An antibody Fv against a Streptomyces monooxygenase

The target was an antibiotic biosynthesis monooxygenase from Streptomyces. The site on it spanned a helical face, an adjoining loop and the strand that followed, and it mixed aliphatic side chains with a few acidic ones.

Target sequence: MPVVVATVRTKPGRREDVLAAFRRHTPAVHAEPGCLLYAVHSGEDRVTVIENWADQASLDAHSAGPALEAIGAEIAEALAAPVDVAVLQPVPAGEPGKDRLPQT

The binder was an antibody Fv with this starting sequence: VH: QVQLVQSGAEVKKPGASVKVSCKASGLTPLSYYINWVRQAPGQGLEWMGEILIFSHAAYYDEKFQGRVTMTRDTSISTAYMELSRLRSDDTAVYYCARSYLWYPIGLAYWGQGTTVTVSS VL: DIQMTQSPSFLSASVGDRVTITCRASQSISDFLAWYQQKPEKAPKRLIYKASSLDSGVPSRFSGSGSGTEFTLTISSLQPEDFATYYCQQYLLKSRTFGQGTKLEIK

Structure prediction before any mutation:
């Protein structure tokens, strides 16, 4: 179950435009098959998305999907740098339920 | 410095397949595409497709759909383009080039090219 | 697919000349357009992206303009090293279509 951490660095004054784009399209991402988590977070001059997908095939489909394409088209002008993406695997340890991303 | 180094020249017969590799040097984020672009002798640039490195997502131009496969192996920082059922008009220089997810800078870095000759 | 048409296909000019190459898209691509220079036996090199943003290390005599469907590459004072083939490319939509090229030769 791959985990993705994607950080979008925003140009000065453009963070809210990026957040608005994610707000518009996040419901469509949540409806995608295999989306276990898609959680948008704001920080100083950045927006970070923490994601969990059921399998690699679900992540591949998301990567080619219309929701991600629409977000990209809306935020391209607001990016200060290339998106930083990490694809990660969970490392189980300690108390069950505290060593994994929550699912709702 | 980002460099893309491609595999060497190939000579093939009609009906065969060719697989060209493109190795990225240096530390790179996973948020990039490797694009494949070919150029027949005396002709212009022709975009073939792209693959997103953090996933297996690939998009192929309609002209090559069904004959081209783009893959990647992130453990060795290498992308591949395989073209099957070769014809003499597939004779070209094949380039790999890097672009980025959402970051709108076009094809920033190019490989040196791989000459593929298809002759009977 | 978006068709990209360059004009002229061939251009003969002298050192010191001002040259202009145009690129037309079959539909609006906003400003998602790049210009590439290619010399014989070499890979293309990006000159300009986003229609008008000059790549690092590219001489200031190169400039790009336009948006929507019409774009221009201008070389304000042609130098000997500028004789090459020039390509535009749209990257708004897939496929990422190239123009047919403009070959710039010394007169």
């Amino acid at each position: 179950m791959p985990v993705v951490v994607a950080t979008v660095r925003t140009k000065p004054g453009r963070r809210e435009d990026v957040l608005a784009a994610f707000r518009r399209h996040t419901p469509a991402v949540h409806a995608e098959p295999g989306c276990l988590l898609y959680a948008v977070h704001s920080g100083e001059d950045r927006v970070t998305v923490i994601e969990n997908w059921a399998d690699q095939a679900s992540l591949d489909a998301h990567s080619a999907g219309p929701a991600l394409e629409a977000i990209g088209a809306e935020i391209a002008e607001a990016l200060a740098a290339p998106v930083d993406v990490a694809v990660l695997q969970p490392v189980p340890a300690g108390e069950p339920g505290k060593d994994r991303l929550p699912q709702t | 410095q980002v460099q893309l180094v491609q595999s060497g020249a190939e000579v093939k017969k009609p009906g065969a397949s060719v697989k060209v590799s493109c190795k990225a040097s240096g530390l790179t984020p996973l948020s990039y595409y490797i694009n494949w672009v070919r150029q027949a002798p005396g002709q212009g640039l022709e975009w073939m497709g792209e693959i997103l490195i953090f996933s297996h997502a690939a998009y192929y131009d309609e002209k090559f759909q069904g004959r081209v496969t783009m893959t990647r192996d992130t453990s060795i920082s290498t992308a591949y383009m395989e073209l099957s059922r070769l014809r003499s008009d597939d004779t070209a220089v094949y380039y790999c080039a890097r672009s980025y997810l959402w970051y709108p800078i076009g094809l920033a870095y190019w490989g040196q090219g791989t000459t593929v000759t298809v002759s009977s | 697919d978006i068709q990209m048409t360059q004009s002229p296909s061939f251009l003969s000019a002298s050192v010191g000349d001002r040259v202009t190459i145009t690129c037309r898209a079959s539909q609006s691509i906003s400003d998602f357009l790049a210009w590439y220079q290619q010399k014989p036996e070499k890979a293309p090199k990006r000159l300009i992206y986003k229609a008008s943003s000059l790549d690092s290390g590219v001489p200031s005599r190169f400039s790009g303009s336009g948006s929507g469907t019409e774009f221009t590459l201008t070389i304000s004072s042609l130098q000997p090293e500028d004789f090459a083939t020039y390509y535009c490319q749209q990257y708004l939509l897939k496929s990422r279509t190239f123009g047919q090229g403009t070959k710039l030769e010394i007169k």

Binder residues carry the prefix HC or LC, for heavy or light chain, and are numbered sequentially along each chain; residues with no prefix belong to the target. All complexes were modeled, and the binding outcomes were predictions drawn from them rather than measurements.

In the starting complex, CDR-H3 placed HC W102 among L68, I71, G72, I75 and V83. HC Y103 lay along the loop from L79 to P82, HC Y100 against P82 and HC P104 against A76. From CDR-H2, HC S55 and HC H56 met the helix around D60, while HC F54 rested on V85 and V87. HC S31 of CDR-H1 hydrogen-bonded to the backbone of V83. LC K50 formed a salt bridge with E77, which also had the like charge of LC D31 nearby. Each mutant was made from the best design so far, called the parent, and compared with it.

HC S55Y left predicted affinity greatly diminished relative to the parent. The serine had sat against D60 and hydrogen-bonded to S63. The tyrosine mutant could not be placed reliably, so its contacts were unknown, but a position so close to a helix probably lacked room for an aromatic ring.

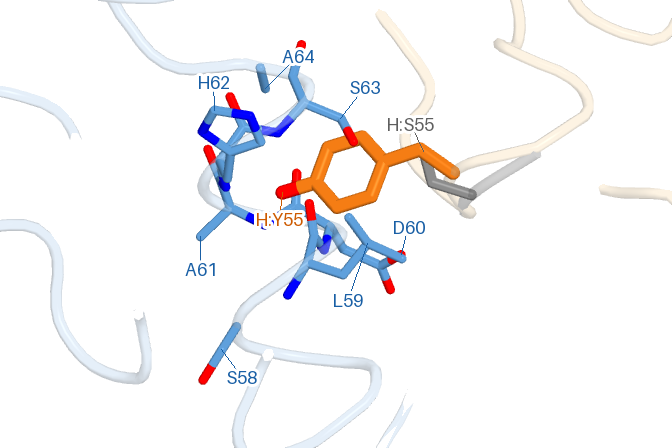
HC S55Y laid onto the parent's pose near D60 and S63, with the old side chain in gray, the new one in orange and target residues in blue. Dashes in these pictures mark polar contacts in a single prediction; the discussion ignores those that don't recur across predictions.

The effect of HC S55W+H56F on modeled binding was severely detrimental. In the parent, HC H56 had packed against Q56 and D60 and hydrogen-bonded to D60 through both backbone and side chain. The mutant gave no trustworthy pose. Crowding by the tryptophan and loss of the histidine's polar ring were both plausible causes, and their shares could not be separated.

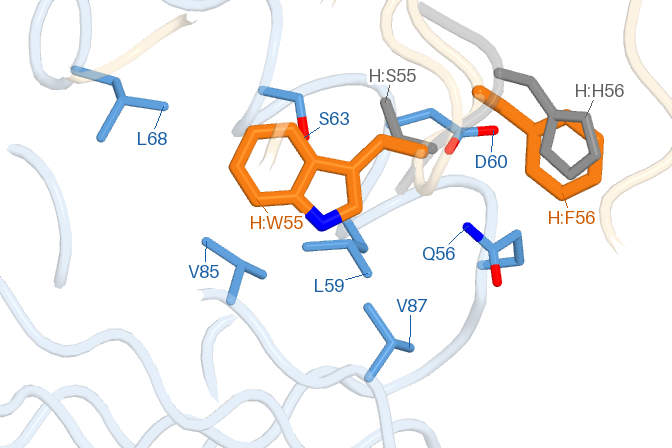
HC S55W+H56F laid onto the parent's pose, with Q56, D60 and S63 among the surrounding target residues.

In silico, the affinity of the HC S55G mutant declined relative to the parent. Its pose was also uncertain, although the penalty was smaller than with tyrosine. Glycine could hardly have crowded the helix, which suggested that serine made a contribution of its own, through its bond to S63 or by keeping the loop less flexible.

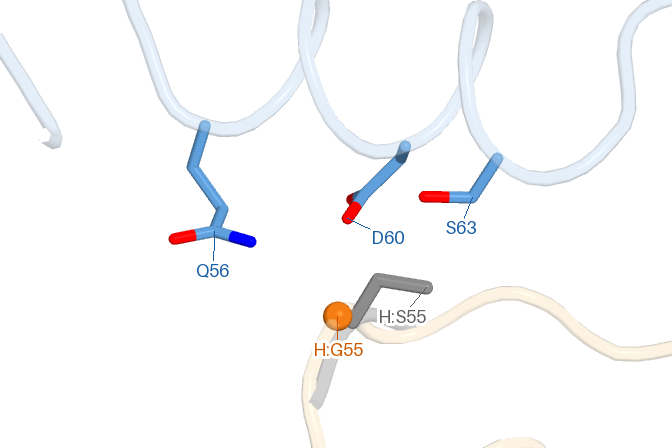
HC S55G laid onto the parent's pose beside Q56, D60 and S63.

Once LC F32Y was made, the binder was predicted to grip the target more tightly than the parent did. The phenylalanine in CDR-L1 had only grazed E77, whereas the tyrosine hydrogen-bonded to it. The added hydroxyl apparently supplied a donor to a carboxylate already within reach of the ring. This mutant became the parent.

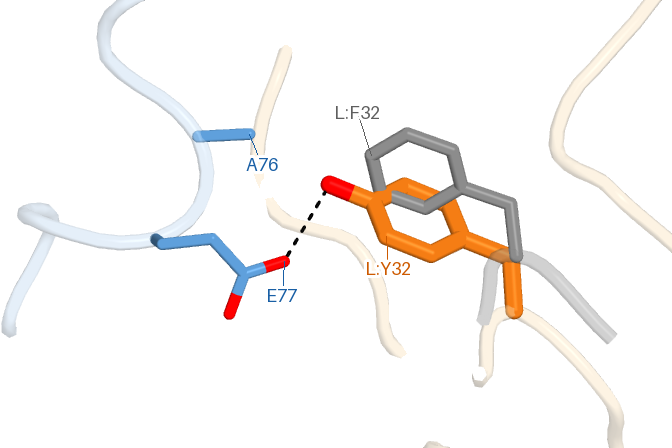
LC F32Y beside A76 and E77.

When HC Y103M was introduced, the computed verdict for binding was impairment. Tyrosine had covered L79, A80, A81 and P82, but methionine reached only A81 and P82. A flexible chain seemed a poor substitute for a broad ring on this loop. HC W102 regained a hydrogen bond to the L68 backbone, also seen in the starting complex, but this did not offset the loss.

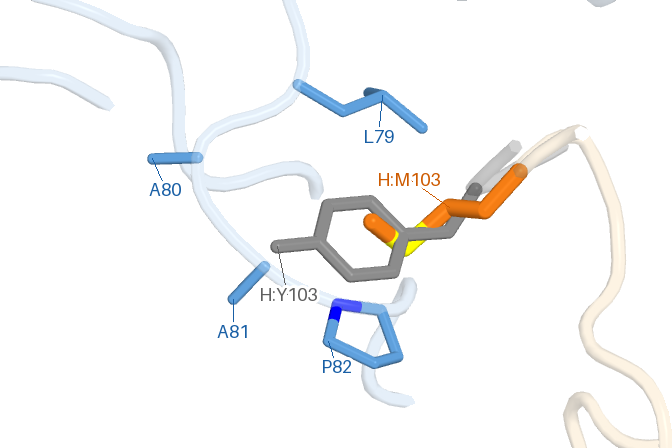
HC Y103M beside L79, A80, A81 and P82.

With HC Y103F, predicted affinity was sharply diminished, and no dependable pose emerged. Phenylalanine differs from tyrosine only by the hydroxyl, yet the tyrosine had shown packing against the loop and no hydrogen bond to the target. The contacts did not explain so large a loss.

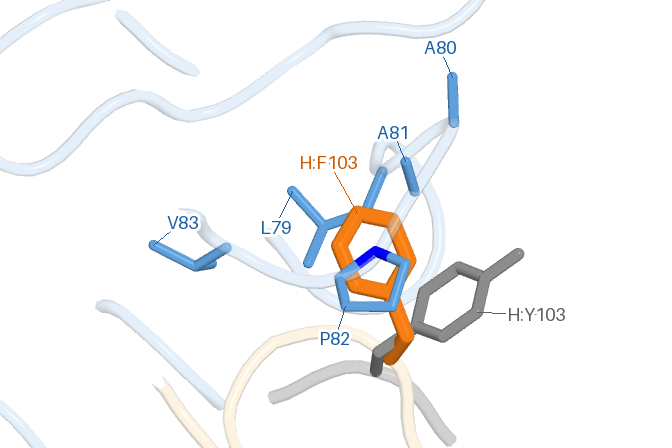
HC Y103F laid onto the parent's pose along target residues L79 to V83.

The computed effect of HC Y103P was strongly detrimental. The model did not settle on a reliable arrangement. Proline removed the aromatic surface that had lain along L79 to P82, and its constrained backbone may also have distorted CDR-H3.

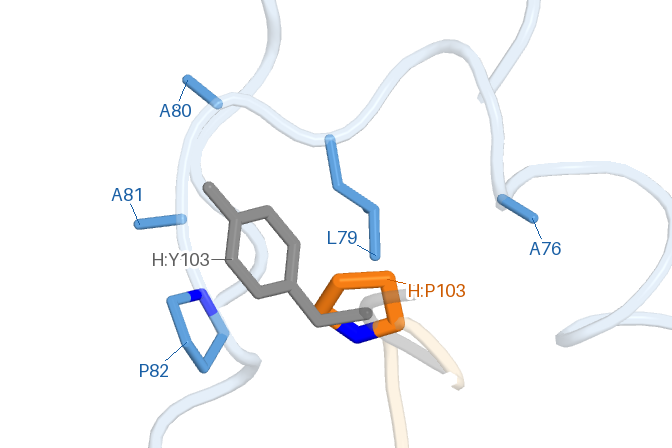
HC Y103P with A76 and the target loop from L79 to P82.

In silico, the affinity of HC H56G+Y103S fell far below that of the parent. The histidine had engaged Q56 and D60, and the tyrosine the loop. Neither replacement kept a lasting contact with the target, and the binder adopted a different pose. Stripping side chains from separate parts of the interface probably left too little to hold the original orientation, though neither change could be blamed alone.

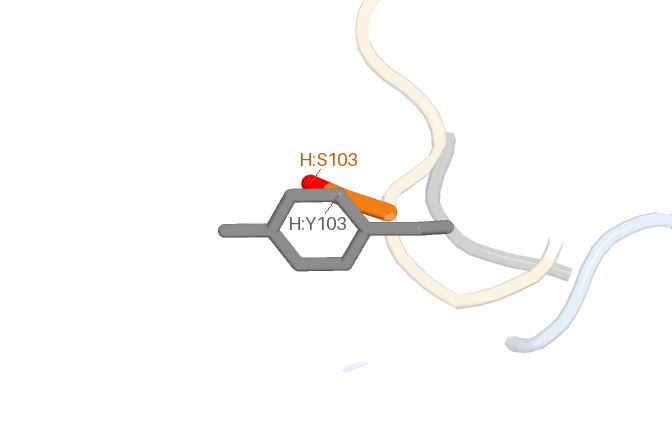
HC Y103S with the parent laid onto the double mutant's pose and no target residue near enough to be drawn.

Once HC Y100V was made, the binder was expected to hold the target more loosely than the parent did. Both tyrosine and valine packed against P82, so the contacts offered no clear explanation. The shorter, branched side chain may have covered the proline less fully or supported CDR-H3 less well.

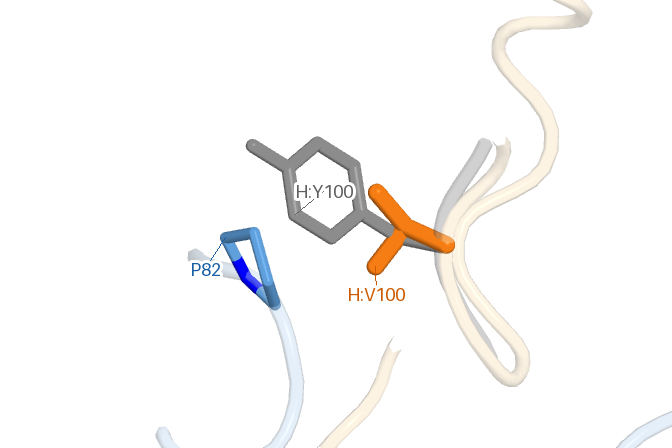
HC Y100V beside P82.

For HC S55K, the predicted verdict was severe impairment. A lysine might have seemed a natural partner for D60, but no credible pose was obtained. Together with the tyrosine and glycine results, this suggested that a small side chain able to bond to S63 mattered more here than a complementary charge.

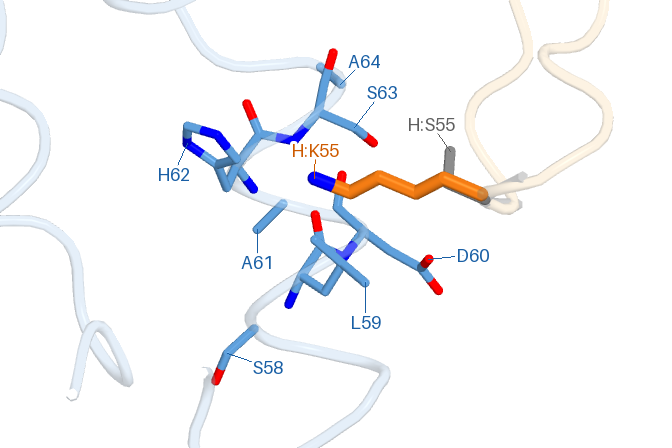
HC S55K laid onto the parent's pose along target residues S58 to A64.

HC P29H+L30W improved predicted affinity over the parent. In CDR-H1, the proline had made no persistent contact, and the leucine had only brushed V85, A86 and V87. The new histidine lightly touched D84, and the tryptophan packed against V87. A larger nonpolar surface on the strand, a polar ring near the aspartate and release of the proline's backbone constraint could each have helped. Both changes were carried forward with LC F32Y.

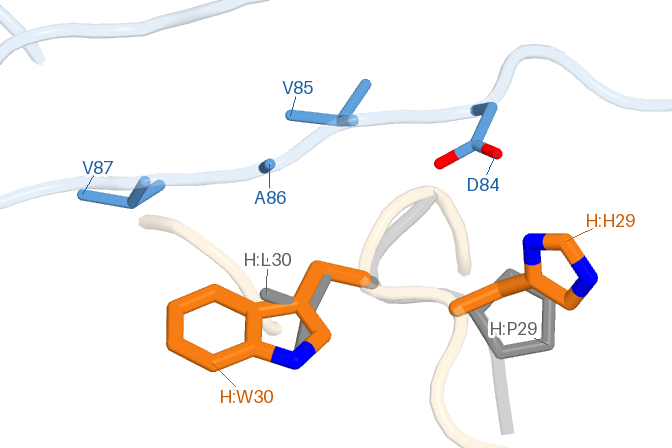
HC P29H+L30W beside D84, V85, A86 and V87.

The effect of HC Y103H on predicted binding was highly detrimental. In this parent the tyrosine lay against L79, A81 and P82, of which histidine kept only P82. HC F54 picked up a contact with S63, to little apparent avail. The smaller, more polar ring was probably ill suited to this nonpolar stretch of loop.

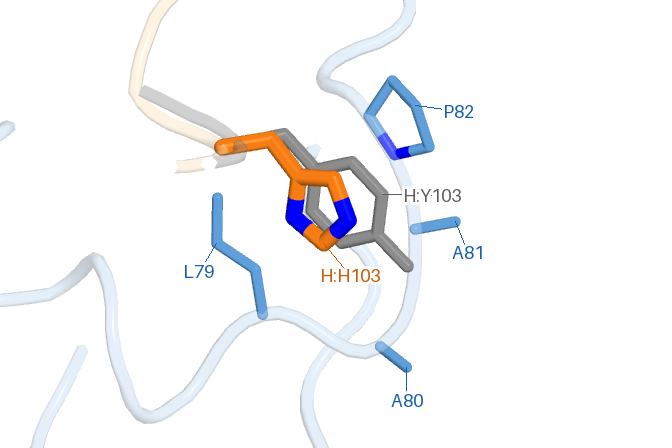
HC Y103H beside the target loop from L79 to P82.

In silico, the affinity of the HC S31G mutant rose above that of the parent. Serine had hydrogen-bonded to the V83 backbone and packed against V83 and V85. Glycine gave up that packing and bonded to V83 backbone to backbone. Removing the side chain may have let CDR-H1 fit more closely against the target's main chain. The mutant became the new parent.

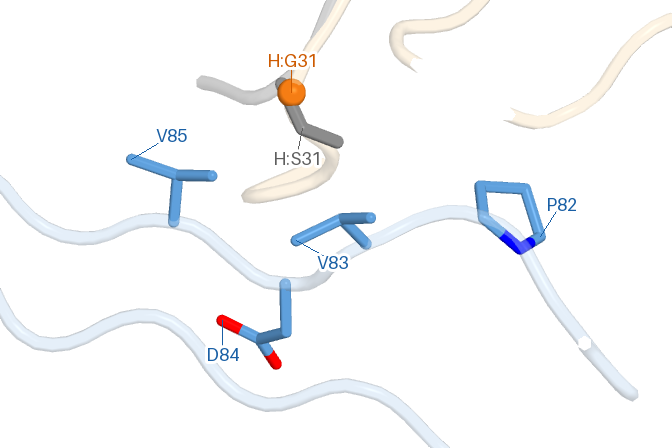
HC S31G beside P82, V83, D84 and V85.

Once HC W30L+H56S was made, the binder was predicted to grip about as tightly as the parent. The tryptophan had by then shifted onto P82, V83 and D84; the leucine instead packed against V87 and made a main-chain hydrogen bond with the V85 backbone. HC S56 lost the histidine's packing against Q56 and D60 but kept both backbone and side-chain hydrogen bonding to D60. Each change may have been harmless, or one may have offset the other. The parent was retained.

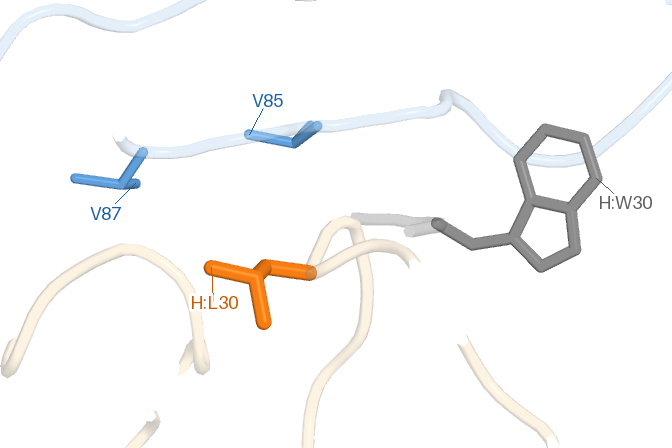
HC W30L beside V85 and V87, with the parent laid onto the double mutant's pose.

When HC W102S was introduced, the modeled verdict was a large impairment. The tryptophan had filled a hydrophobic pocket lined by V8, F22, L68, I71, G72, I75 and V83, and had hydrogen-bonded to the L68 backbone. Serine made only glancing contact with G72, I75, A76, L79 and V83. The loss was consistent with an emptied pocket, in which the indole had offered both a broad nonpolar surface and a hydrogen-bond donor.

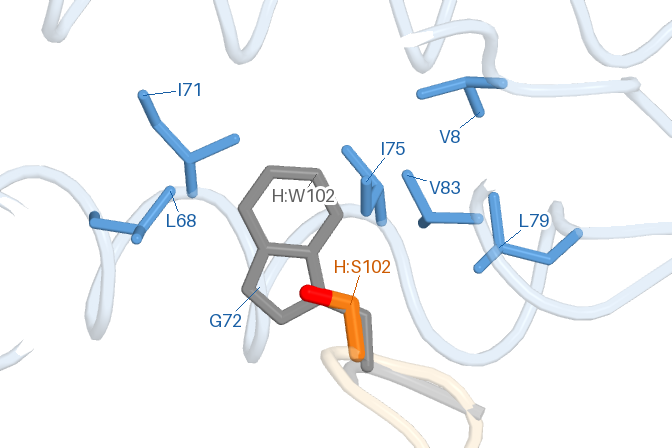
HC W102S among V8, L68, I71, G72, I75, L79 and V83.

HC Y100R left computed affinity far lower than the parent's. The tyrosine had rested on P82, while the arginine mutant could not be positioned with confidence. Aromatic faces pack well on proline rings, and a flexible, charged side chain was apparently an even poorer replacement than valine had been.

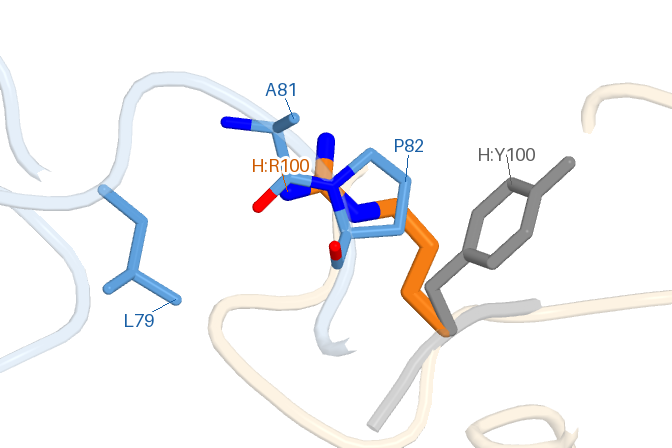
HC Y100R laid onto the parent's pose near L79, A81 and P82.

The predicted effect of HC H56K was detrimental. Lysine kept the backbone hydrogen bond to D60 and still packed against it, but lost the side-chain hydrogen bond and the contact with Q56. No salt bridge appeared, which suggested that a well-placed donor served D60 better than a positive charge on a long chain.

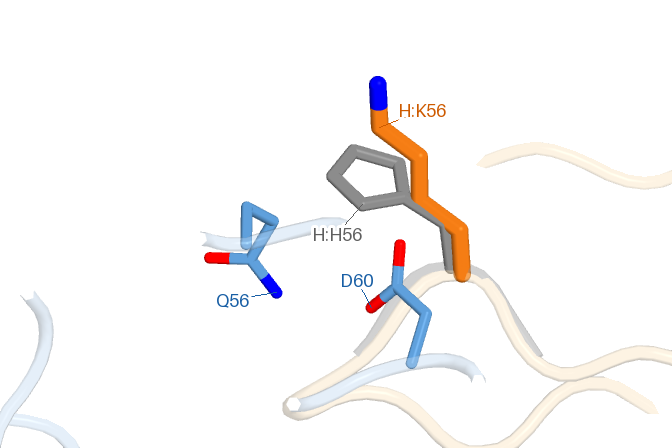
HC H56K beside Q56 and D60.

In silico, the affinity of the HC H56I mutant dropped below that of the parent. Like lysine, isoleucine preserved the backbone bond and packing at D60 while giving up Q56 and the side-chain bond. Similar losses from such different residues pointed to the missing histidine interactions as the likely cause.

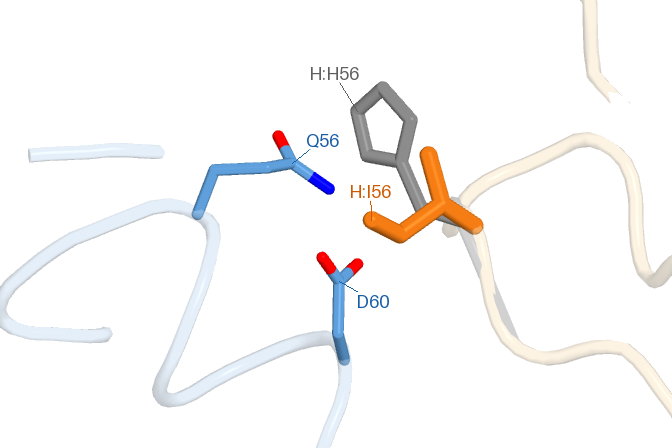
HC H56I beside Q56 and D60.

The best design overall combined HC P29H+L30W+S31G with LC F32Y. It was predicted to bind far better than the starting Fv, and its interface was modeled with confidence. In it, HC H29 packed against D84 and hydrogen-bonded to it, while its backbone paired with that of V85. HC S55 still lay against D60, although its bond to S63 was no longer seen.

Final sequence: VH: QVQLVQSGAEVKKPGASVKVSCKASGLTHWGYYINWVRQAPGQGLEWMGEILIFSHAAYYDEKFQGRVTMTRDTSISTAYMELSRLRSDDTAVYYCARSYLWYPIGLAYWGQGTTVTVSS VL: DIQMTQSPSFLSASVGDRVTITCRASQSISDYLAWYQQKPEKAPKRLIYKASSLDSGVPSRFSGSGSGTEFTLTISSLQPEDFATYYCQQYLLKSRTFGQGTKLEIK

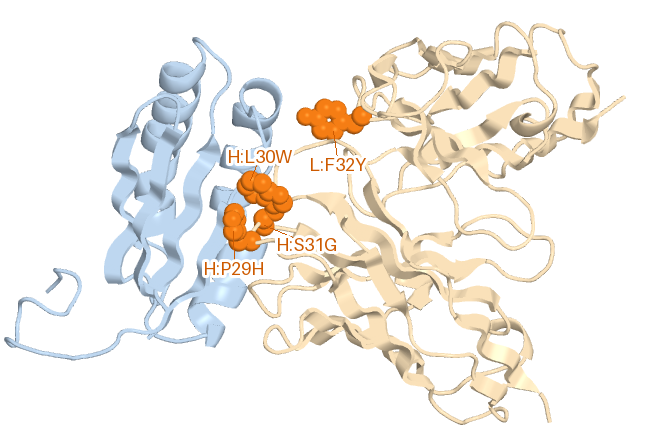
The whole final complex, with the target in pale blue, the binder in pale orange and the side chains that differ from the start as orange spheres.

Taken together, the predictions favored an aromatic CDR-H3 on the nonpolar part of the site: HC W102 in the pocket, HC Y100 on P82 and HC Y103 along the loop, where even phenylalanine was no substitute. Along V83 to V85 they favored backbone pairing by CDR-H1, with glycine at HC 31. Histidine at HC 29 and tryptophan at HC 30 were favored as a pair, though the tryptophan was not shown to be essential.

On the acidic helices, the predictions favored well-placed polar groups. These were tyrosine at LC 32 for E77, alongside the LC K50 salt bridge, a compact serine at HC 55, and a side chain at HC 56 able to hydrogen-bond to D60, meaning histidine or possibly serine. They disfavored bulky residues or glycine at HC 55, lysine or isoleucine at HC 56, and every replacement tried for the CDR-H3 aromatics.